Antibody side chains at a helical surface of ribonuclease VapC

The antibody Fv considered here covers a surface of ribonuclease VapC from Chromatiales where helices meet short stretches of strand and neighbouring loops. Aliphatic and aromatic side chains lie there among polar and charged ones.

Target sequence: MIFLDASAIIYLFEGDVEAQAAVRRALTELYTPGPSSPLAVSALSRLECRIRPLREGNTALLKRYDAFFMDPGLEVITLDTSVIDRAAELRAHQRLRTPHALQAVSLLVANDRGHFVTGGKDFAAVPGLRVRCLWDQK

Starting Fv: VH: EVQLVESGGGLVQPGGSLKLSCAASGFTFSDHNMNWVRQAPGKGLEWVARILIWPILGDTYYADSVKDRFTISRDDSKNTAYLQMNNLKTEDTAVYYCARNPDVKTLTLDYWGQGTLVTVSS VL: QTVVTQEPSLTVSPGGTVTLTCGSSTGAVTTGNHANWVQQKPGQAPRGLIGSTSNRFSGTPARFSGSLLGGKAALTLSGVQPEDEAEYYCLLAFDEIQVFGGGTKLTVL

Computed backbone of the complex, before any changes:
């Protein structure tokens, strides 16, 4: 499982050529052949990705995000009680903001061997999280 | 055994349309990027298009000669790649091959189909 | 507009050695161009021989080797057999776009 947090999705849809290439390179390098869906996101990312396009009235970008999150090939991980409770525990012992804790735990609950792809810097200290940093692509 | 079988070729008038199919077997189709390559009668090979394994991202690439006229697509549930060809010109007359990339990291073409002939003539 | 250049024709005796080259109008060929060598015999579909500059595909005879030589991709046939008489195409990548050379007709005499 390859998990994209909200920042990685934003890199892919709104980033410059270099930011988009960083995401695609990460997907190519982390891909493992197999019968299961390769891509997952948190349901929270639909909220996070849409804030700026809604503020700016960018209806074209909103339609692109809607198509992405509704694609049947994408696994969208819901924010159920198990995710919320584990995110609360993680936030109690780590300096993470609530959106970041929910993103990390969404992967850990769904697949503890999955790869967490992010443009953020706050995830390196999360126990058991296999982080792929997009800003460290040289 | 890896097999790629093209179909849908035929005779069409300039300005017409055709849709080619490439049926795949003997490998996990959803793990491989797919390509179309053409060869005009008595001429060399020309790379036409590629489609990546990430249907959500919709990543497709085209040669300049066919850009905005041709559309590559795939249906992983049918193990089939497609080439929709619109506004056909006489210079599009060729045998059309589908070809596979060995994995997601390589751009090289390992297995090829037998080809399907498209003739664009008035 | 990117052009990939190959020798139009070459002749080699059976058992001989020949090297085909593949140059780019954009500059020296590197591993980043993912050189791919494709064989086509008369009346047949093309067949991949070598990818990623030097990687022999399954079923490619060991007498075929790929390399970079003098800023070009190179295909070397050592101990050429009569069945190697064919047209050989080089395919180079430029980012996500790929371009074939004009092909080299190899005659085995």
């Amino acid at each position: 499982m390859i998990f994209l947090d909200a920042s990685a999705i934003i890199y892919l849809f709104e980033g410059d050529v270099e930011a988009q290439a960083a995401v695609r390179r990460a997907l190519t390098e982390l891909y493992t052949p197999g019968p299961s869906s390769p891509l997952a996101v948190s349901a929270l990312s639909r909220l996070e990705c849409r804030i700026r396009p809604l503020r700016e009235g960018n209806t074209a970008l909103l339609k692109r995000y809607d198509a992405f999150f509704m694609d049947p090939g994408l696994e969208v991980i819901t924010l159920d009680t198990s995710v919320i409770d584990r995110a609360a525990e993680l936030r109690a012992h780590q300096r993470l903001r609530t959106p970041h804790a929910l993103q990390a735990v969404s992967l850990l609950v769904a697949n503890d061997r999955g790869h967490f792809v992010t443009g953020g810097k706050d995830f390196a200290a999360v126990p058991g999280l296999r982080v792929r940093c997009l800003w460290d692509q040289k | 055994e890896v097999q790629l079988v093209e179909s849908g070729g035929g005779l069409v008038q300039p300005g017409g349309s055709l849709k080619l199919s490439c049926a795949a077997s003997g490998f996990t189709f959803s793990d491989h990027n797919m390509n179309w390559v053409r060869q005009a009668p008595g001429k060399g090979l020309e790379w036409v298009a590629r489609i990546l394994i990430w249907p959500i991202l919709g990543d497709t690439y085209y040669a300049d000669s066919v850009k905005d006229r041709f559309t590559i697509s795939r249906d992983d549930s049918k193990n089939t790649a497609y080439l929709q060809m619109n506004n056909l010109k006489t210079e599009d007359t060729a045998v059309y091959y589908c070809a596979r990339n060995p994995d997601v990291k390589t751009l090289t073409l390992d297995y090829w189909g037998q080809g399907t002939l498209v003739t664009v003539s008035s | 507009q990117t052009v990939v250049t190959q020798e139009p024709s070459l002749t080699v005796s059976p058992g001989g050695t020949v090297t085909l080259t593949c140059g780019s109008s954009t500059g020296a060929v590197t591993t980043g161009n993912h050189a791919n060598w494709v064989q086509q015999k008369p009346g047949q579909a093309p067949r991949g021989l070598i990818g990623s500059t030097s990687n022999r595909f399954s079923g490619t005879p060991a007498r075929f080797s790929g390399s970079l030589l003098g800023g070009k991709a190179a295909l070397t046939l050592s101990g050429v057999q009569p069945e190697d008489e064919a047209e050989y195409y080089c395919l180079l990548a430029f980012d996500e776009i790929q371009v074939f050379g004009g092909g080299t007709k190899l005659t085995v005499l």

Residues are numbered sequentially along each chain, not by an antibody convention. At the start, heavy-chain CDR-H2 supplies most of the contact, while CDR-H1 and CDR-H3 reach target T28, Y31 and P33. All structures and binding outcomes are computed predictions, not measurements. Each step mutates the current lead, the best design up to that point, and is compared with it.

Step 1. Heavy-chain D31Y, D59Y, V104L and K105F are introduced together. Beforehand, D31 hydrogen-bonds to target Y31 and touches P33, D59 forms a salt bridge with target R24, and V104 and K105 rest on target Y31 and T28, respectively. The predicted verdict for binding is severe impairment. No reliable bound arrangement emerges, and the loss cannot be assigned to any one mutation.

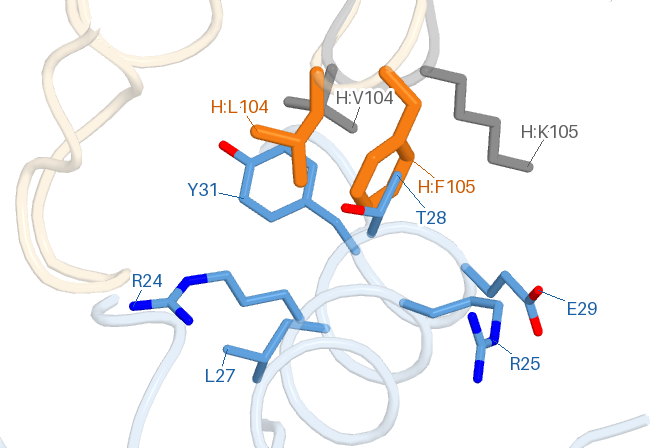
Heavy-chain K105F and V104L are overlaid on the earlier pose near target T28, E29 and Y31, with old side chains gray, new ones orange and target residues blue. Only one of the repeated predictions is pictured each time, with dashes for its possible hydrogen bonds; the text goes by what most predictions agree on, which may be fewer bonds.

Step 2. Heavy-chain I56A and L57I alter adjacent CDR-H2 residues, the first lying against target F68, D71 and L74, the second against target L12. This variant is predicted to bind better and becomes the current lead. A56 retains target F68 and D71, while I57 reaches target L39 as well as L12. The loop may fit more closely, although this step alone does not separate the two mutations.

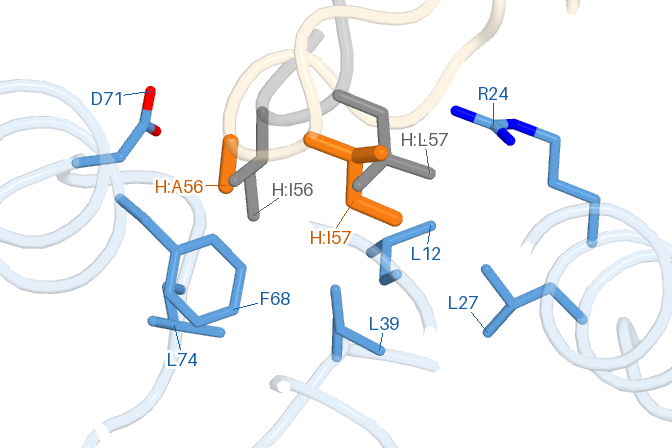
Heavy-chain I56A and L57I are shown with target L12, L39, F68, D71 and L74.

Step 3. Heavy-chain A56I restores isoleucine where alanine meets target F68 and D71. The computed outcome for engagement of the target is a loss. Isoleucine touches target D71 and L74 but not F68, and heavy-chain W54 parts from target I2. With heavy-chain I57 held constant, alanine is thus preferred, perhaps because extra bulk shifts the loop.

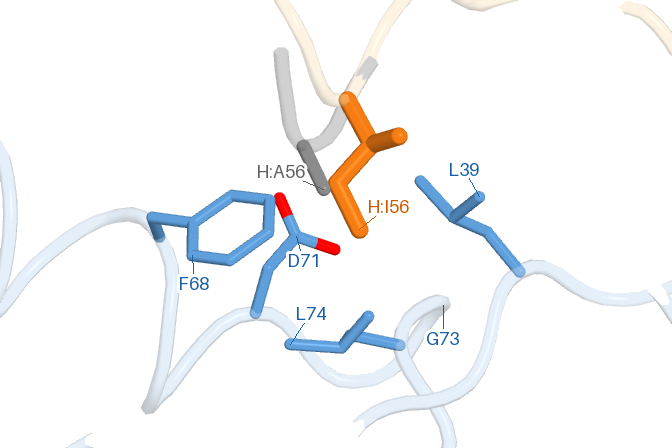
Heavy-chain A56I is shown beside target F68, D71 and L74.

Step 4. Heavy-chain A56Y places an aromatic ring at the same site, against target F68 and D71. If it is introduced, binding is expected to suffer greatly. The complex can no longer be modelled with confidence. Together with the isoleucine result, this suggests a tight space in which the penalty grows with side-chain size.

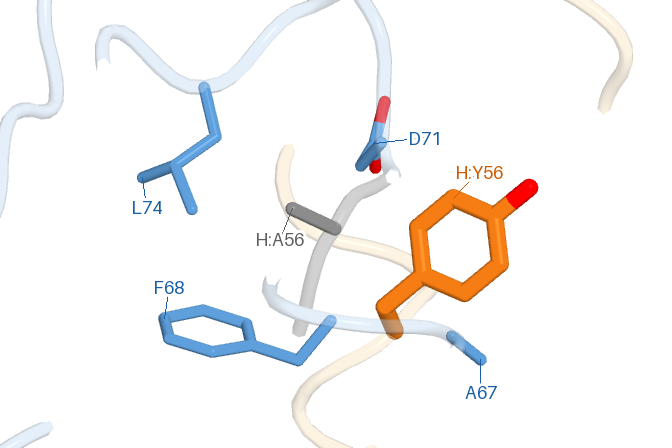
Heavy-chain A56Y appears with target A67, F68, D71 and L74.

Step 5. Heavy-chain I53E substitutes an acid for the isoleucine resting on target Y31. The variant binds far worse in prediction, and its placement is uncertain. A carboxylate is costly to remove from water and is probably a poor replacement for hydrocarbon against the tyrosine ring.

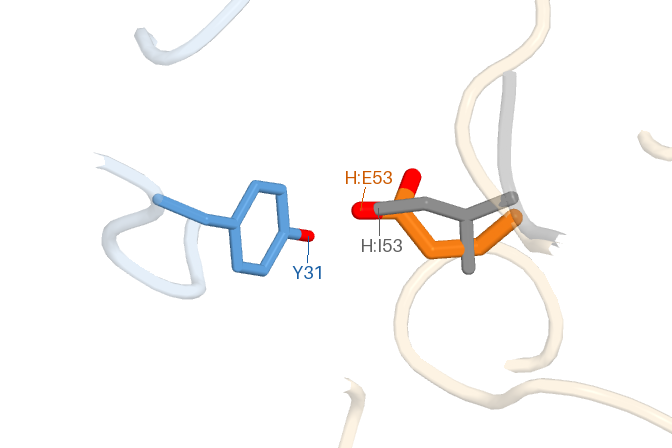
Heavy-chain I53E is superimposed on the earlier pose beside target Y31.

Step 6. Heavy-chain I57Q puts an amide where isoleucine contacts target L12 and L39. The modelled outcome is a large loss of binding, with no dependable structure to inspect. The likely reason is that leucine side chains offer no hydrogen-bond partners to glutamine.

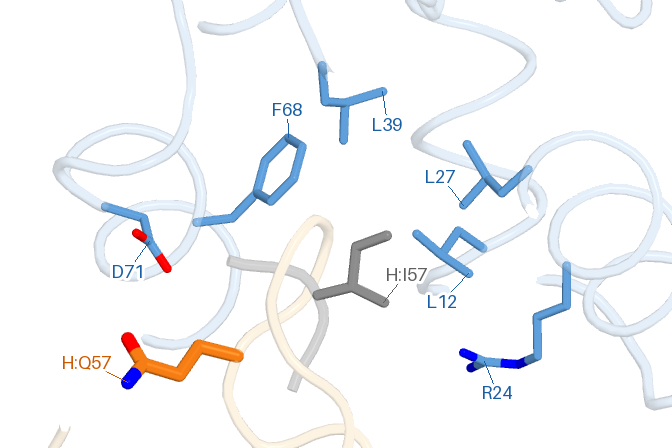
Heavy-chain I57Q is drawn among target L12, L27, L39 and F68.

Step 7. Heavy-chain D59W exchanges the aspartate salt-bridged to target R24 for tryptophan. The predicted verdict is improvement, and the variant becomes the current lead. The indole spreads over target L12, V23, R24 and L27. Target R24 also gains packing from heavy-chain L52, a hydrogen bond from heavy-chain Y61 and a salt bridge with light-chain E96, although heavy-chain W54 loses target I2. The benefit plausibly comes from covering nonpolar surface while the arginine finds other polar partners.

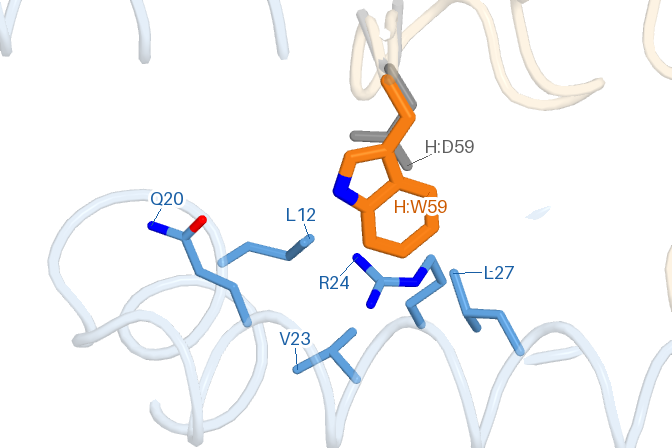
Heavy-chain D59W is shown with target L12, V23, R24 and L27.

Step 8. Heavy-chain W54R replaces the tryptophan lying against target L27, Y31 and L39. This variant is expected to bind much more weakly, and no convincing complex is obtained. A flexible, charged arginine presumably cannot stand in for a broad ring on this largely hydrophobic patch.

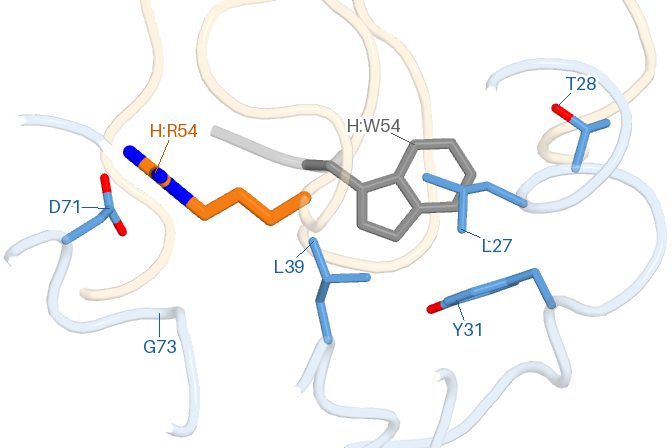
Heavy-chain W54R is overlaid on the earlier pose near target L27, Y31 and L39.

Step 9. Light-chain E96R reverses the charge of the CDR-L3 residue now paired with target R24. The outcome is a steep fall in predicted binding. The new contacts cannot be established, but replacing a salt bridge with repulsion between arginines is a reasonable explanation.

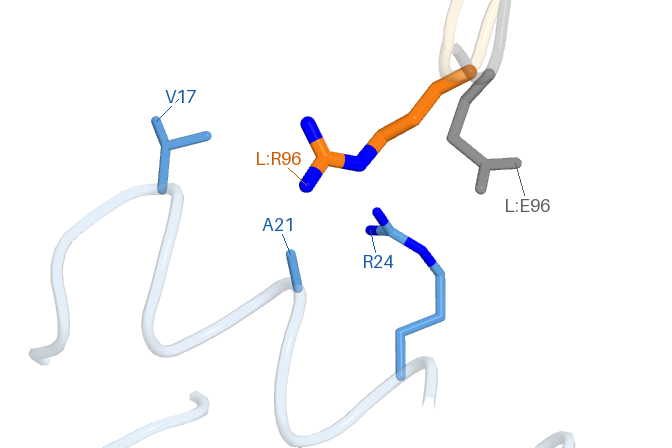
Light-chain E96R is placed on the earlier pose near target V17, A21 and R24.

Step 10. Heavy-chain S30G, D31R, I53M and V104E change residues gathered around target Y31, which S30 grazes, D31 hydrogen-bonds to, and I53 and V104 lie against. D31 also touches target P33, and V104 target T28. If these mutations are combined, computed binding is badly impaired. No trustworthy pose remains; disruption around the target tyrosine is plausible, but the individual effects are unresolved.

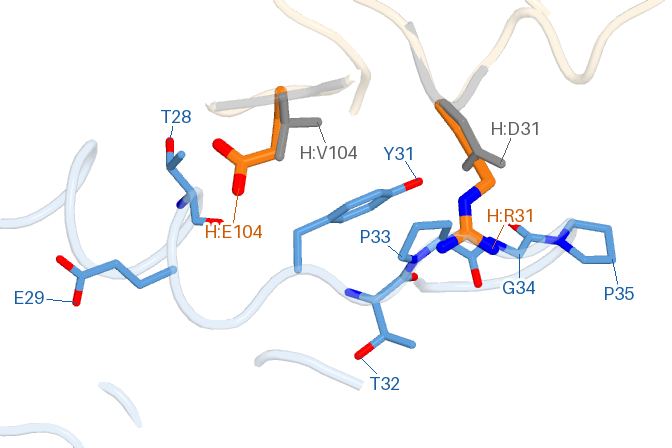
Heavy-chain D31R and V104E are superimposed on the earlier pose near target T28, Y31 and P33.

Step 11. Heavy-chain D31M removes the aspartate that hydrogen-bonds to target Y31 and touches P33. The variant is predicted to bind far worse. Methionine lies along target P33 and G34 without a hydrogen bond, and heavy-chain L52 leaves target R24. Packing alone apparently fails to compensate for the lost polar interaction at this loop.

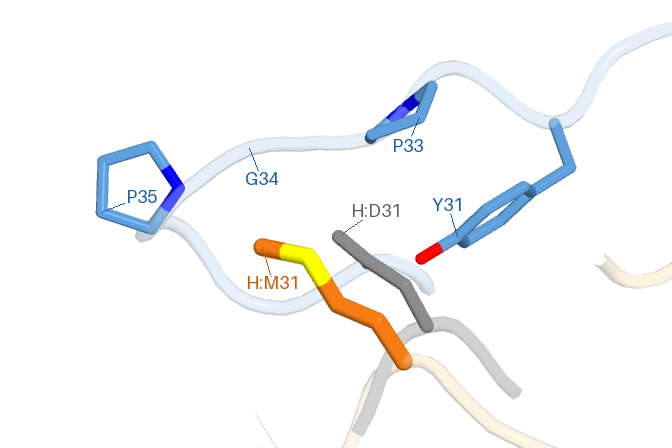
Heavy-chain D31M appears beside target Y31, P33, G34 and P35.

Step 12. Heavy-chain K105R conserves the charge of a CDR-H3 residue resting on target T28. The computed outcome for binding is essentially no change, so lysine is retained. Arginine keeps that contact and hydrogen-bonds to the backbone of target E29 and Y31, while heavy-chain L52 again loses target R24. The added bonds may do little more than replace bonds to water.

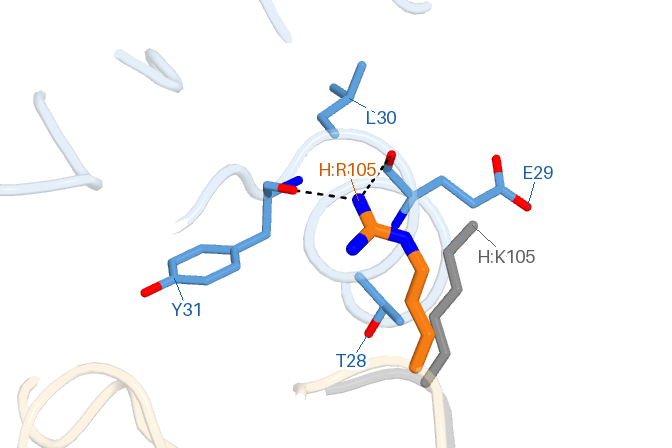
Heavy-chain K105R is shown with target T28, E29, L30 and Y31.

Step 13. Heavy-chain I53F, A56E and V104A are combined with light-chain E96R. On the target, the original residues contact, in order, Y31; F68 and D71; T28 and Y31; and R24. The modelled verdict is severe impairment, without a well-defined complex. Light-chain E96R is damaging alone and could suffice, while heavy-chain A56E may add crowding and repulsion near target D71.

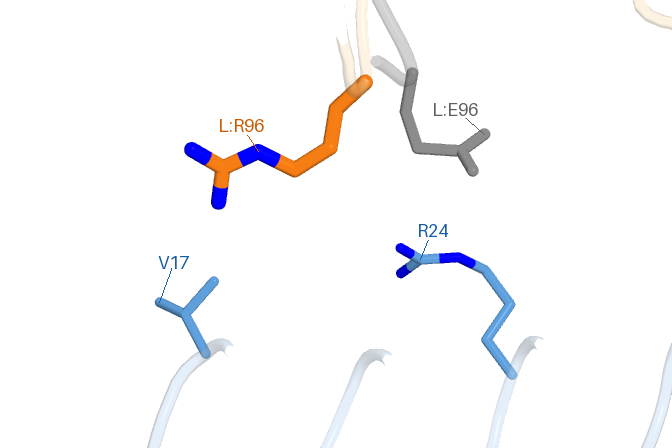
Light-chain E96R is overlaid on the earlier pose beside target V17 and R24.

Step 14. Heavy-chain W54R and W59D remove tryptophans that together cover target L12, V23, R24, L27, Y31 and L39. The variant is expected to bind far more poorly and cannot be positioned reliably. This agrees with steps 7 and 8, which favor each tryptophan over its replacement, probably for its nonpolar coverage.

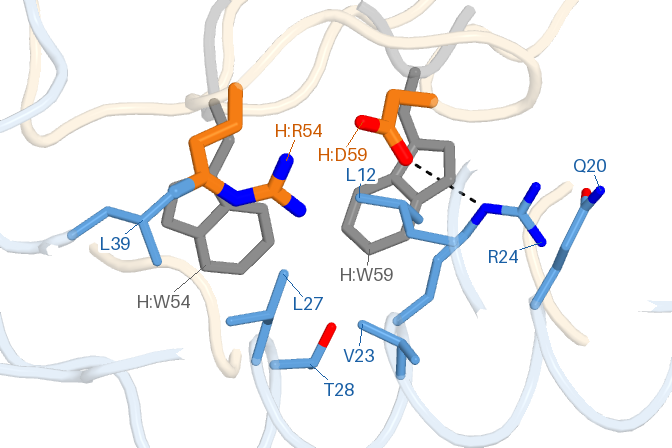
Heavy-chain W59D and W54R are drawn with target L12, V23, R24, L27 and L39.

Step 15. Heavy-chain S30T, H32Y and L52D accompany light-chain N33H. S30 brushes target Y31 and L52 rests on target R24, while the other two make no persistent contact. The predicted outcome is an improvement, and all four mutations pass into the current lead. T30 still only brushes target Y31, and none of the other new residues engages the target steadily. Elsewhere, heavy-chain W54 gains target I2 and P38, and heavy-chain P55 also meets P38. Contacts at the mutated sites do not explain the gain, which may reflect an indirect adjustment of CDR-H2.

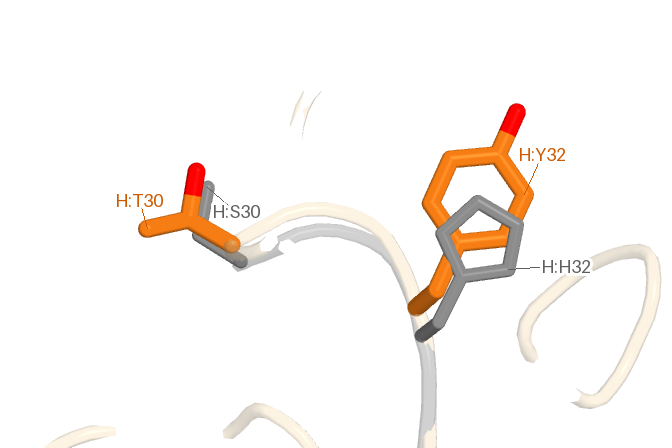
Heavy-chain S30T and H32Y are shown, with no target residue near enough to be drawn.

Step 16. Heavy-chain D31Y replaces the aspartate that still hydrogen-bonds to target Y31 and touches P33. If it is introduced here, predicted binding improves, and the mutation is kept. The tyrosine lies against target P33 and G34 and hydrogen-bonds to the G34 backbone. Unlike methionine, tried in an earlier lead, it combines packing with a polar bond, which may account for the difference. Its presence in step 1 shows that a losing combination can contain a mutation that helps in another setting.

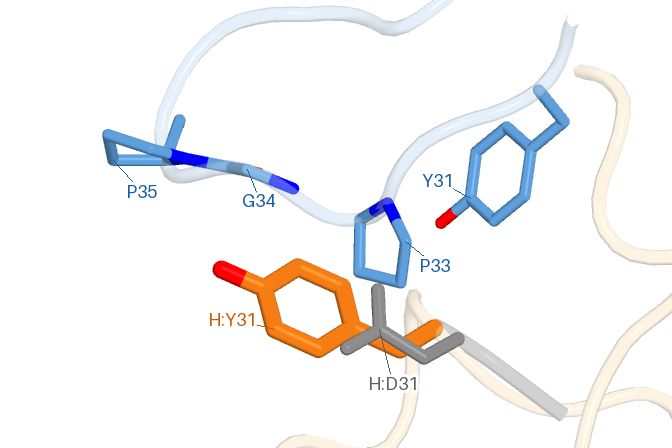
Heavy-chain D31Y is shown beside target Y31, P33, G34 and P35.

The best design overall is the product of step 16, predicted to bind far better than the starting Fv through a confidently modelled interface. It carries heavy-chain S30T, D31Y, H32Y, L52D, I56A, L57I and D59W, with light-chain N33H.

Final Fv: VH: EVQLVESGGGLVQPGGSLKLSCAASGFTFTYYNMNWVRQAPGKGLEWVARIDIWPAIGWTYYADSVKDRFTISRDDSKNTAYLQMNNLKTEDTAVYYCARNPDVKTLTLDYWGQGTLVTVSS VL: QTVVTQEPSLTVSPGGTVTLTCGSSTGAVTTGHHANWVQQKPGQAPRGLIGSTSNRFSGTPARFSGSLLGGKAALTLSGVQPEDEAEYYCLLAFDEIQVFGGGTKLTVL

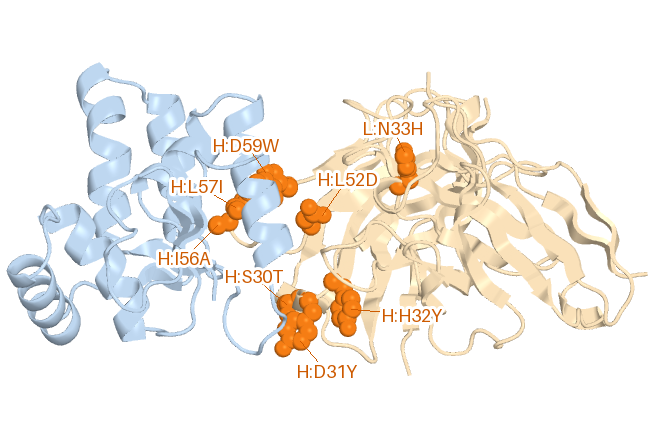
The whole final complex is shown with the target pale blue, the binder pale orange and side chains that differ from the start as orange spheres.

For this target, the predictions favor an interface built on a hydrophobic heavy-chain CDR-H2. Tryptophans at positions 54 and 59 cover the surface around target L27, I53 lies on target Y31, and I57 meets target L12 and L39. Heavy-chain position 56 is best kept small: alanine fits against target F68 and D71, and in the final model its backbone hydrogen-bonds to D71.

Around this core, the predictions favor an acid at light-chain position 96 opposite target R24, and a hydrogen-bonding residue at heavy-chain position 31, where tyrosine is the best of those tried. Lysine and arginine serve about equally at heavy-chain position 105, while heavy-chain V104 contacts target Y31 but is never tested alone. The changes to avoid are charged or polar side chains at heavy-chain positions 53, 54 and 57, bulk at 56, packing without a hydrogen bond at 31, and a positive charge facing target R24.